The binder covered a surface of a YolD-like family protein made of several β-strands and their adjoining loops, and it also reached the target's helices. It was a minibinder of 88 residues, folded into three helices.

Target sequence: MMDHQLDLSKVRDRGNKKWVAMMLPEHLKLIRSYSEEQTKVPRPILNEWDLEAIEETINIANKRKCDVTIKMWRDGEFILRGGIIQNVDLKNRTIEVDDPFGLHNYNLDLIVDVTVLE

Starting binder sequence: SRRRRRRRIRRYRREVKRLIRRIFRLARRMRRLRRRQPRRYYRLFRLALRLFLEMDGYDEEDWIEFIEILEEMVEEFEEAVEELERRQ

Predicted starting complex, target first:
Amino acid sequence: MMDHQLDLSKVRDRGNKKWVAMMLPEHLKLIRSYSEEQTKVPRPILNEWDLEAIEETINIANKRKCDVTIKMWRDGEFILRGGIIQNVDLKNRTIEVDDPFGLHNYNLDLIVDVTVLE
Amino acid sequence: SRRRRRRRIRRYRREVKRLIRRIFRLARRMRRLRRRQPRRYYRLFRLALRLFLEMDGYDEEDWIEFIEILEEMVEEFEEAVEELERRQ
């Protein structure tokens, strides 16, 4: 049993970012291996209450202009995106999100969860 | 105990959200300072979200490791922002 808090002593060489580069490739391999072993996930079934909660969260986050993560299901896998909701187009069933690297539109019908990062 | 473990996981989750918010803010500041960023920072941003997506399966060691990775990412973004600010 590990009985310690976050132990930052293992990342102490912060003057040289080489440690970060070594860590990131190692962690990428681990995460990729885990993901590759997964089979396709069936489309989640969202009841009426789930859909209403998602819509309410979208509306609140849009008014507050807070950061969100948006979980979508597409072609047997989950996809996570994030940013600040800019516009909700109910006619076209899209949501415009200001991702720090660009503006993106996402299909509302693919969204299975929205989480506020507050 | 089970109560203690749940409390630690909630704290880890809160810290992860805080660090991801910090990365978002730094990435936006980079965009304001420079129209195009190196692909490296986009890859780091997407990695953070990918790891966040997988967190439901994390044990306590995984949470600690995730936080350490995010802290290093924040430092990378902070360094990039500082460099861009010096060039202004």

Every structure described here, and every rise, fall or tie in affinity, was computed rather than measured. Each round altered the running best, initially the starting binder, and was compared with it.

The first round combined Arg28→Leu with Glu65→Ser and was strongly disfavored by the calculation. In the binder's first helix, Arg28 had formed a salt bridge with target Asp67 and rested against Ile84 and Pro100. In its third, Glu65 had hydrogen-bonded to target His27. Neither replacement could supply a charge, but the variant could not be placed reliably on the target, so its contacts were unknown.

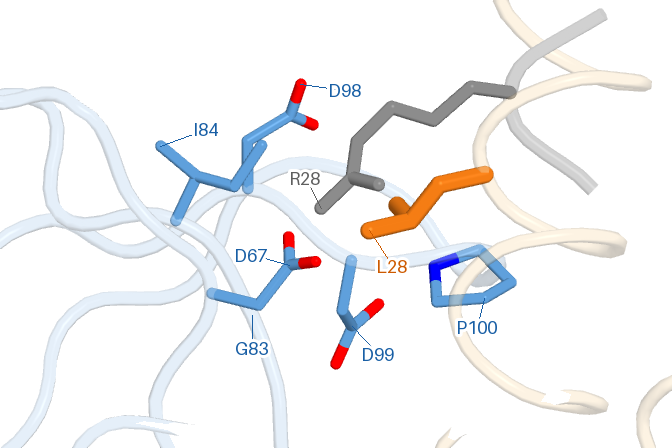
Arg28→Leu near target Asp67, Ile84 and Pro100, with the old side chain in gray, the new one in orange and target residues in blue. Here and below, any dashes link polar atoms that lie close in one sampled model; only those that persist from model to model count as bonds in the text.

Round two, Phe24→Leu with Tyr58→Phe, gave a predicted gain and became the running best. The smaller leucine in the first helix kept target Asp67 and Gly82 as neighbors, exchanging Gly83 and Leu117 for Pro100. Loop residue 58, previously without a consistent partner, met target Leu30 after losing its hydroxyl. The binder also resettled, bringing its Lys17 against target Leu117. Either change could have been responsible.

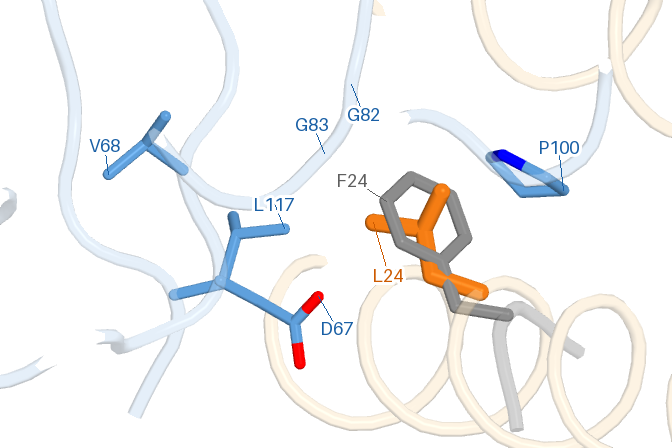
Phe24→Leu beside target Asp67, Gly82, Gly83, Pro100 and Leu117.

With Phe45→Met and Leu51→Trp, both in the second helix, round three scored far below the running best. Methionine retained the phenylalanine's contact with target Phe101 and added Pro100, while tryptophan traded target Leu30 for His27 and Ile31. The contacts did not explain the loss, although a flexible chain may have supported Phe101 less well than a ring.

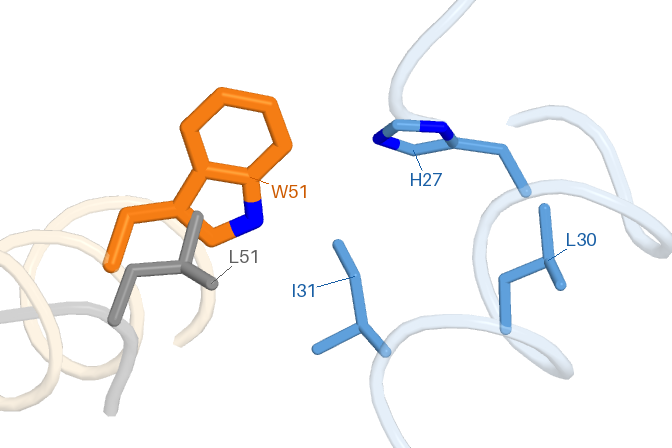
Leu51→Trp near target His27, Leu30 and Ile31.

Round four introduced Arg35→Tyr, Gln37→Val and Arg87→Gln; predicted affinity was higher, and all three were kept. In the loop after the first helix, Tyr35 found target Leu8, while Val37 gave up the glutamine's hydrogen bond to the target Pro100 backbone but stayed against Phe101. Near the binder's end, Gln87 touched target Leu6 and hydrogen-bonded to the Asp7 backbone. Binder Ile23 and Leu24 also reached target Phe101, so better burial of that ring was one possible cause.

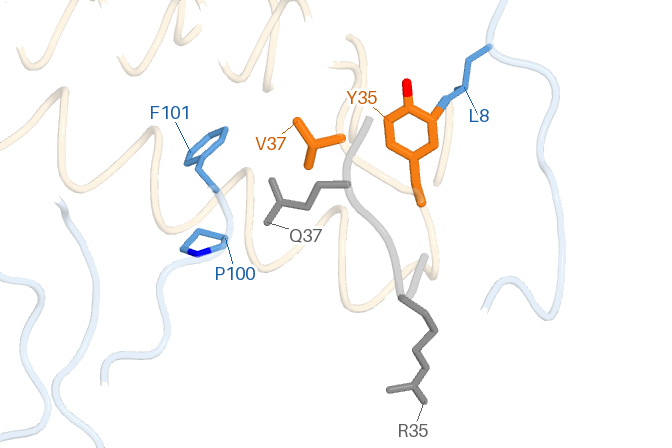
Gln37→Val and Arg35→Tyr with target Leu8, Pro100 and Phe101.

Leu53→Phe and Asp62→Glu, in round five, outperformed the running best in silico and were carried forward. In the second helix, Leu53 had touched target Lys71, Phe78 and Leu80. The phenylalanine left Phe78 but spanned Thr69, Lys71, Leu80 and Asp113, plausibly because a flat ring suited the face of these strands. Residue 62, in the third helix, touched target Leu30 before and after. As the binder moved, its Arg21 gained a hydrogen bond to the target Leu117 backbone.

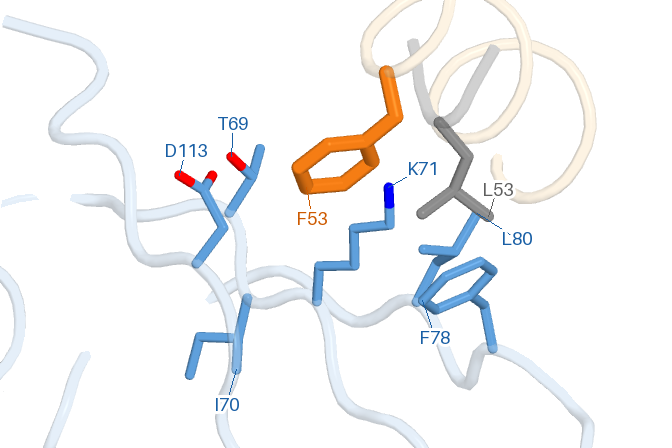
Leu53→Phe among target Thr69, Lys71, Phe78, Leu80 and Asp113.

Round six paired Arg46→Leu with Glu79→His and produced a large predicted loss. Arg46, in the second helix, had lain near target Arg81, an apparent repulsion, and leucine only grazed Leu80 and Arg81. In the third helix, His79 lost the glutamate's salt bridge to target Lys18. Any relief of repulsion seemed to be outweighed, perhaps by that lost bridge and the loss of binder Arg21's hydrogen bond.

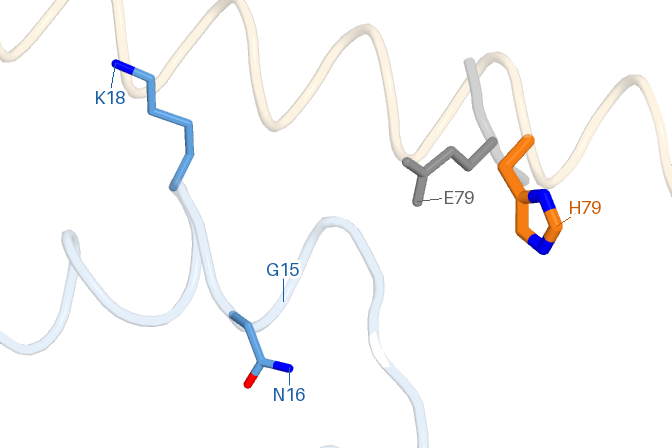
Glu79→His near target Gly15, Asn16 and Lys18.

In round seven, Tyr42→Met with Ile69→His left predicted affinity much lower. Residue 42, in the second helix, still touched target Phe101, and His69, in the third, reached target Met22 where isoleucine had no regular partner. However, the binder shifted, separating its Phe52 from target Thr69 and Leu117 and its Phe77 from target Phe101. Those nonpolar contacts may have been worth more than the new one.

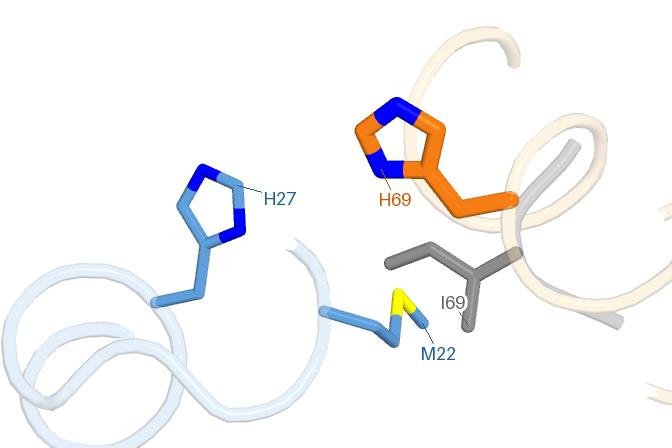
Ile69→His near target Met22 and His27, with the old binder superimposed on the new pose.

Arg50→His, Phe52→Leu and Glu76→Val made up round eight, which the calculation heavily disfavored. His50 kept target Leu80 and added a hydrogen bond to Tyr34, and the previously unengaged position 76 now touched target Leu8, Trp19 and Val20. Leu52, in the second helix, lost the ring's contacts with target Thr69, Thr115 and Leu117. New contacts around the target's helices apparently could not compensate for poorer coverage of its strands.

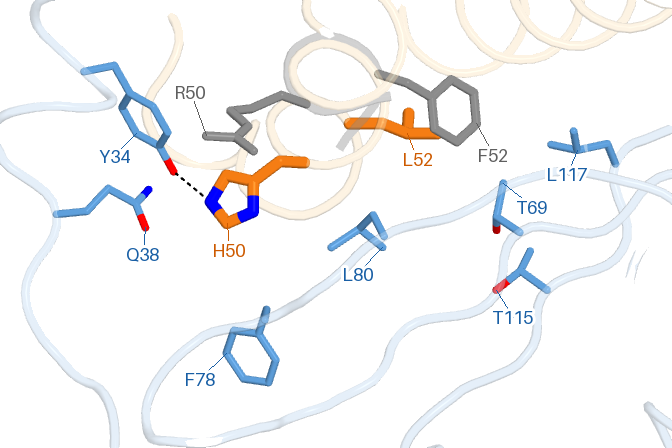
Arg50→His and Phe52→Leu with target Tyr34, Thr69, Leu80, Thr115 and Leu117.

Round nine tried Lys17→His and Glu65→Gln, which scored about level with the running best and were not kept. His17, in the first helix, stayed against target Leu117 and hydrogen-bonded to the Glu118 backbone. Meanwhile, binder Arg21 lost its own backbone bond and Gln65 left target His27, so gains and losses may have canceled.

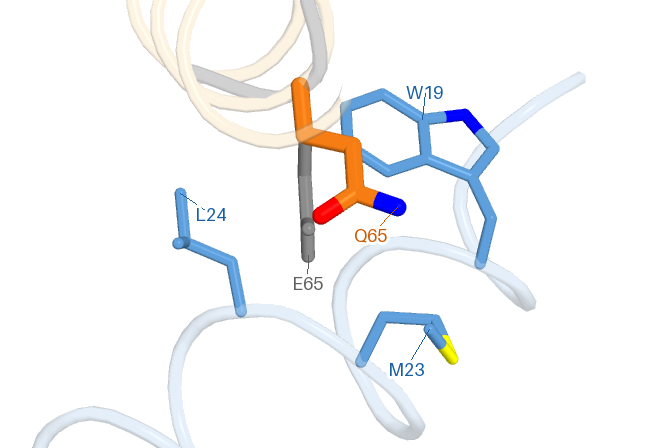
Glu65→Gln near target Trp19, Met23 and Leu24, with the old binder superimposed on the new pose.

Glu65→Gln returned with Met73→Ile in round ten, and predicted affinity was essentially unchanged, so the running best stood. This time glutamine preserved the contact with target His27, while residue 73, also in the third helix, had no lasting partner in either form. The two ties suggested that the charge at position 65 was dispensable.

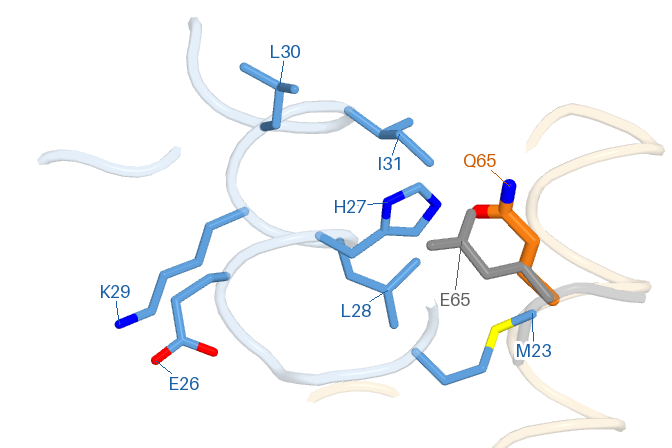
Glu65→Gln beside target His27 and its neighbors.

Round eleven, comprising Phe45→Tyr, Leu51→Phe and Phe58→Pro, underperformed in silico. Tyr45 kept target Phe101 and hydrogen-bonded to the backbone of Gly82, which phenylalanine had simply touched. Phe51 reached target Trp19, whereas the running best's Leu51 had no consistent partner; position 58 had none before or after. Binder Ile20, Arg21 and Phe52 all lost interactions with target Leu117, a possible cost of the altered placement.

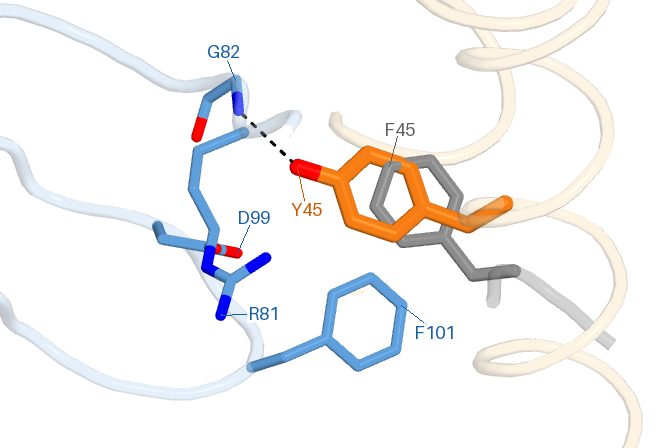
Phe45→Tyr near target Gly82 and Phe101, with the old binder superimposed on the new pose.

Tyr42→Phe, Arg46→Lys and Ile67→Ser brought a steep predicted loss in round twelve. Little differed locally: Phe42 still met target Phe101, Lys46 remained near target Arg81, and binder residue 67 stayed out of contact. Elsewhere, binder Arg21 and Phe52 lost interactions with target Leu117, and binder Phe77 left target Phe101. Removing the bulky isoleucine might have loosened the binder's own fold, but no change was isolated.

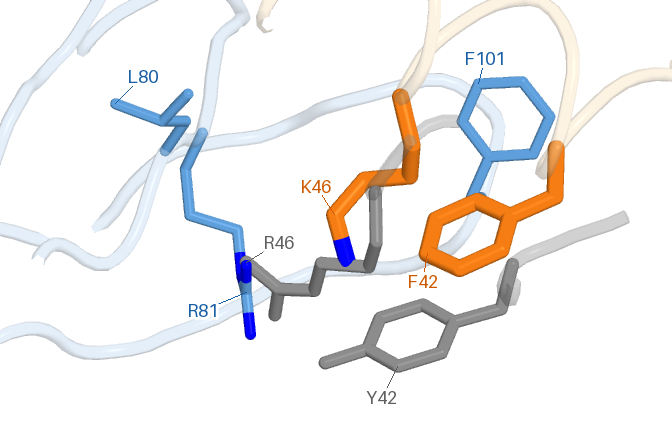
Arg46→Lys and Tyr42→Phe with target Leu80, Arg81 and Phe101.

Predicted affinity was lower in round thirteen, which combined Arg28→Gln with Glu62→Asp. The shorter, neutral glutamine lost the salt bridge to target Asp67 and only brushed the surrounding residues, while Asp62 still touched target Leu30. Binder Arg21 and Arg25 paired with Asp67 instead, without restoring the result. Together with the first round, this suggested that position 28 needed arginine's reach and charge.

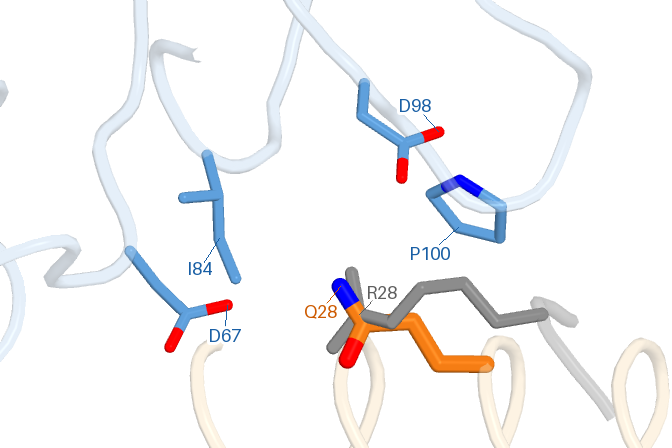
Arg28→Gln near target Asp67, Ile84, Asp98 and Pro100.

Round fourteen, Leu24→Tyr with Leu51→Phe, scored well below the running best, a large drop. Tyrosine retained the leucine's partners, reached target Leu117 and hydrogen-bonded to the Val68 backbone, while Phe51 met target Leu30 and Tyr34. Yet binder Arg21 lost its backbone bond and binder Phe45 left target Gly82. As with the original phenylalanine, a ring at position 24 may have been too bulky for close seating.

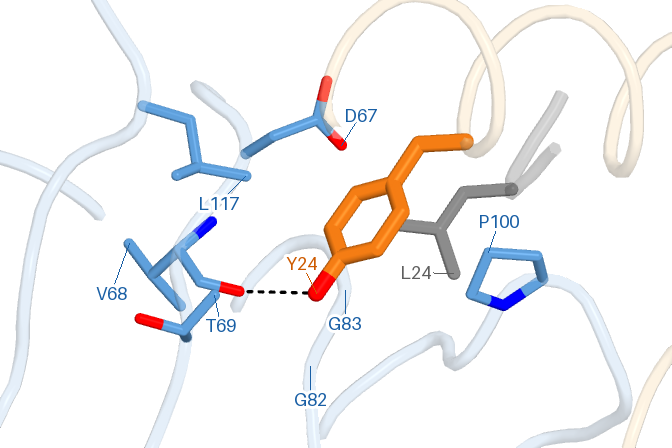
Leu24→Tyr among target Asp67, Val68, Gly82, Pro100 and Leu117.

The calculation disfavored round fifteen's Glu15→Val, Phe53→Ile and Glu79→Asp. Position 15, in the first helix, remained away from the target. Ile53 touched only target Phe78 and Leu80, giving up Thr69, Lys71 and Asp113. Asp79 kept its charge but lost the bridge to target Lys18, presumably through being shorter. Both losses were consistent with the earlier variants at these positions.

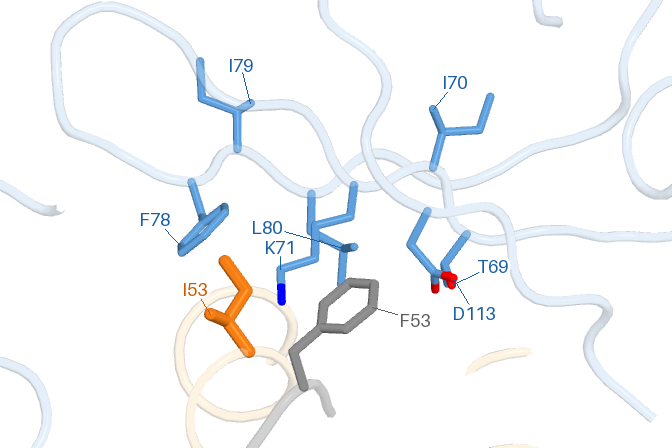
Phe53→Ile with target Thr69, Lys71, Phe78, Leu80 and Asp113.

In round sixteen, Arg46→Ile and Phe58→Leu led to much lower predicted affinity. Isoleucine removed the charge near target Arg81 but made only marginal contact with it and Leu80, and residue 58 had no stable partner in either form. Binder Arg21 again lost its backbone bond, and binder Phe45 left target Gly82. Every replacement of Arg46 had accompanied a large predicted loss, always alongside other changes and for reasons the contacts left unclear.

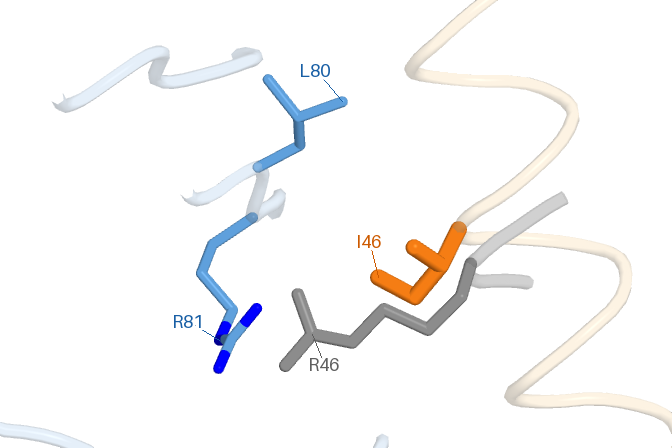
Arg46→Ile beside target Leu80 and Arg81.

The best design overall was that of round five, which scored far above the start in the calculation and had a confidently modeled interface. It carried Phe24→Leu, Arg35→Tyr, Gln37→Val, Leu53→Phe, Tyr58→Phe, Asp62→Glu and Arg87→Gln, although the contacts first seen for Tyr35, Phe58 and Gln87 did not persist.

Final binder sequence: SRRRRRRRIRRYRREVKRLIRRILRLARRMRRLRYRVPRRYYRLFRLALRLFFEMDGFDEEEWIEFIEILEEMVEEFEEAVEELERQQ

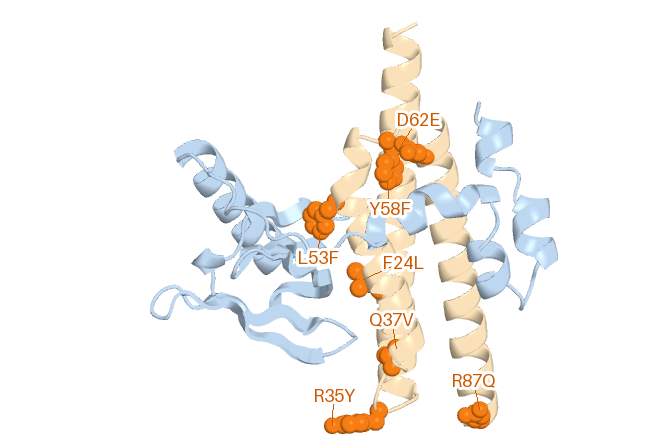
The final complex, with the target in pale blue, the binder in pale orange and side chains differing from the start as orange spheres.

Because changes always came in groups, the preferences at single positions remained inferences. The predictions favored nonpolar cover for target Pro100 and Phe101, supplied by binder Ala27, Val37, Tyr42, Phe45 and Phe77, with a moderately sized Leu24 beside target Gly82. Across the strands, they favored the rings of binder Phe52 and Phe53 with Leu49 alongside. At target Leu117, they favored contact from binder Ile20 and Phe52 and a backbone hydrogen bond from Arg21. Long charged side chains completed the interface, with binder Arg28, Arg31 and Glu79 pairing with target Asp67, Asp98 and Lys18, respectively.

The calculation disfavored designs that shortened or neutralized residues 28 or 79, put aliphatic side chains at 52 or 53, placed rings at 24 or 51, or replaced Tyr42, Phe45 or Arg46, despite the last one's positively charged neighbor. New hydrogen bonds and peripheral contacts brought no predicted gain when the binder loosened its hold on the strands and on target Leu117.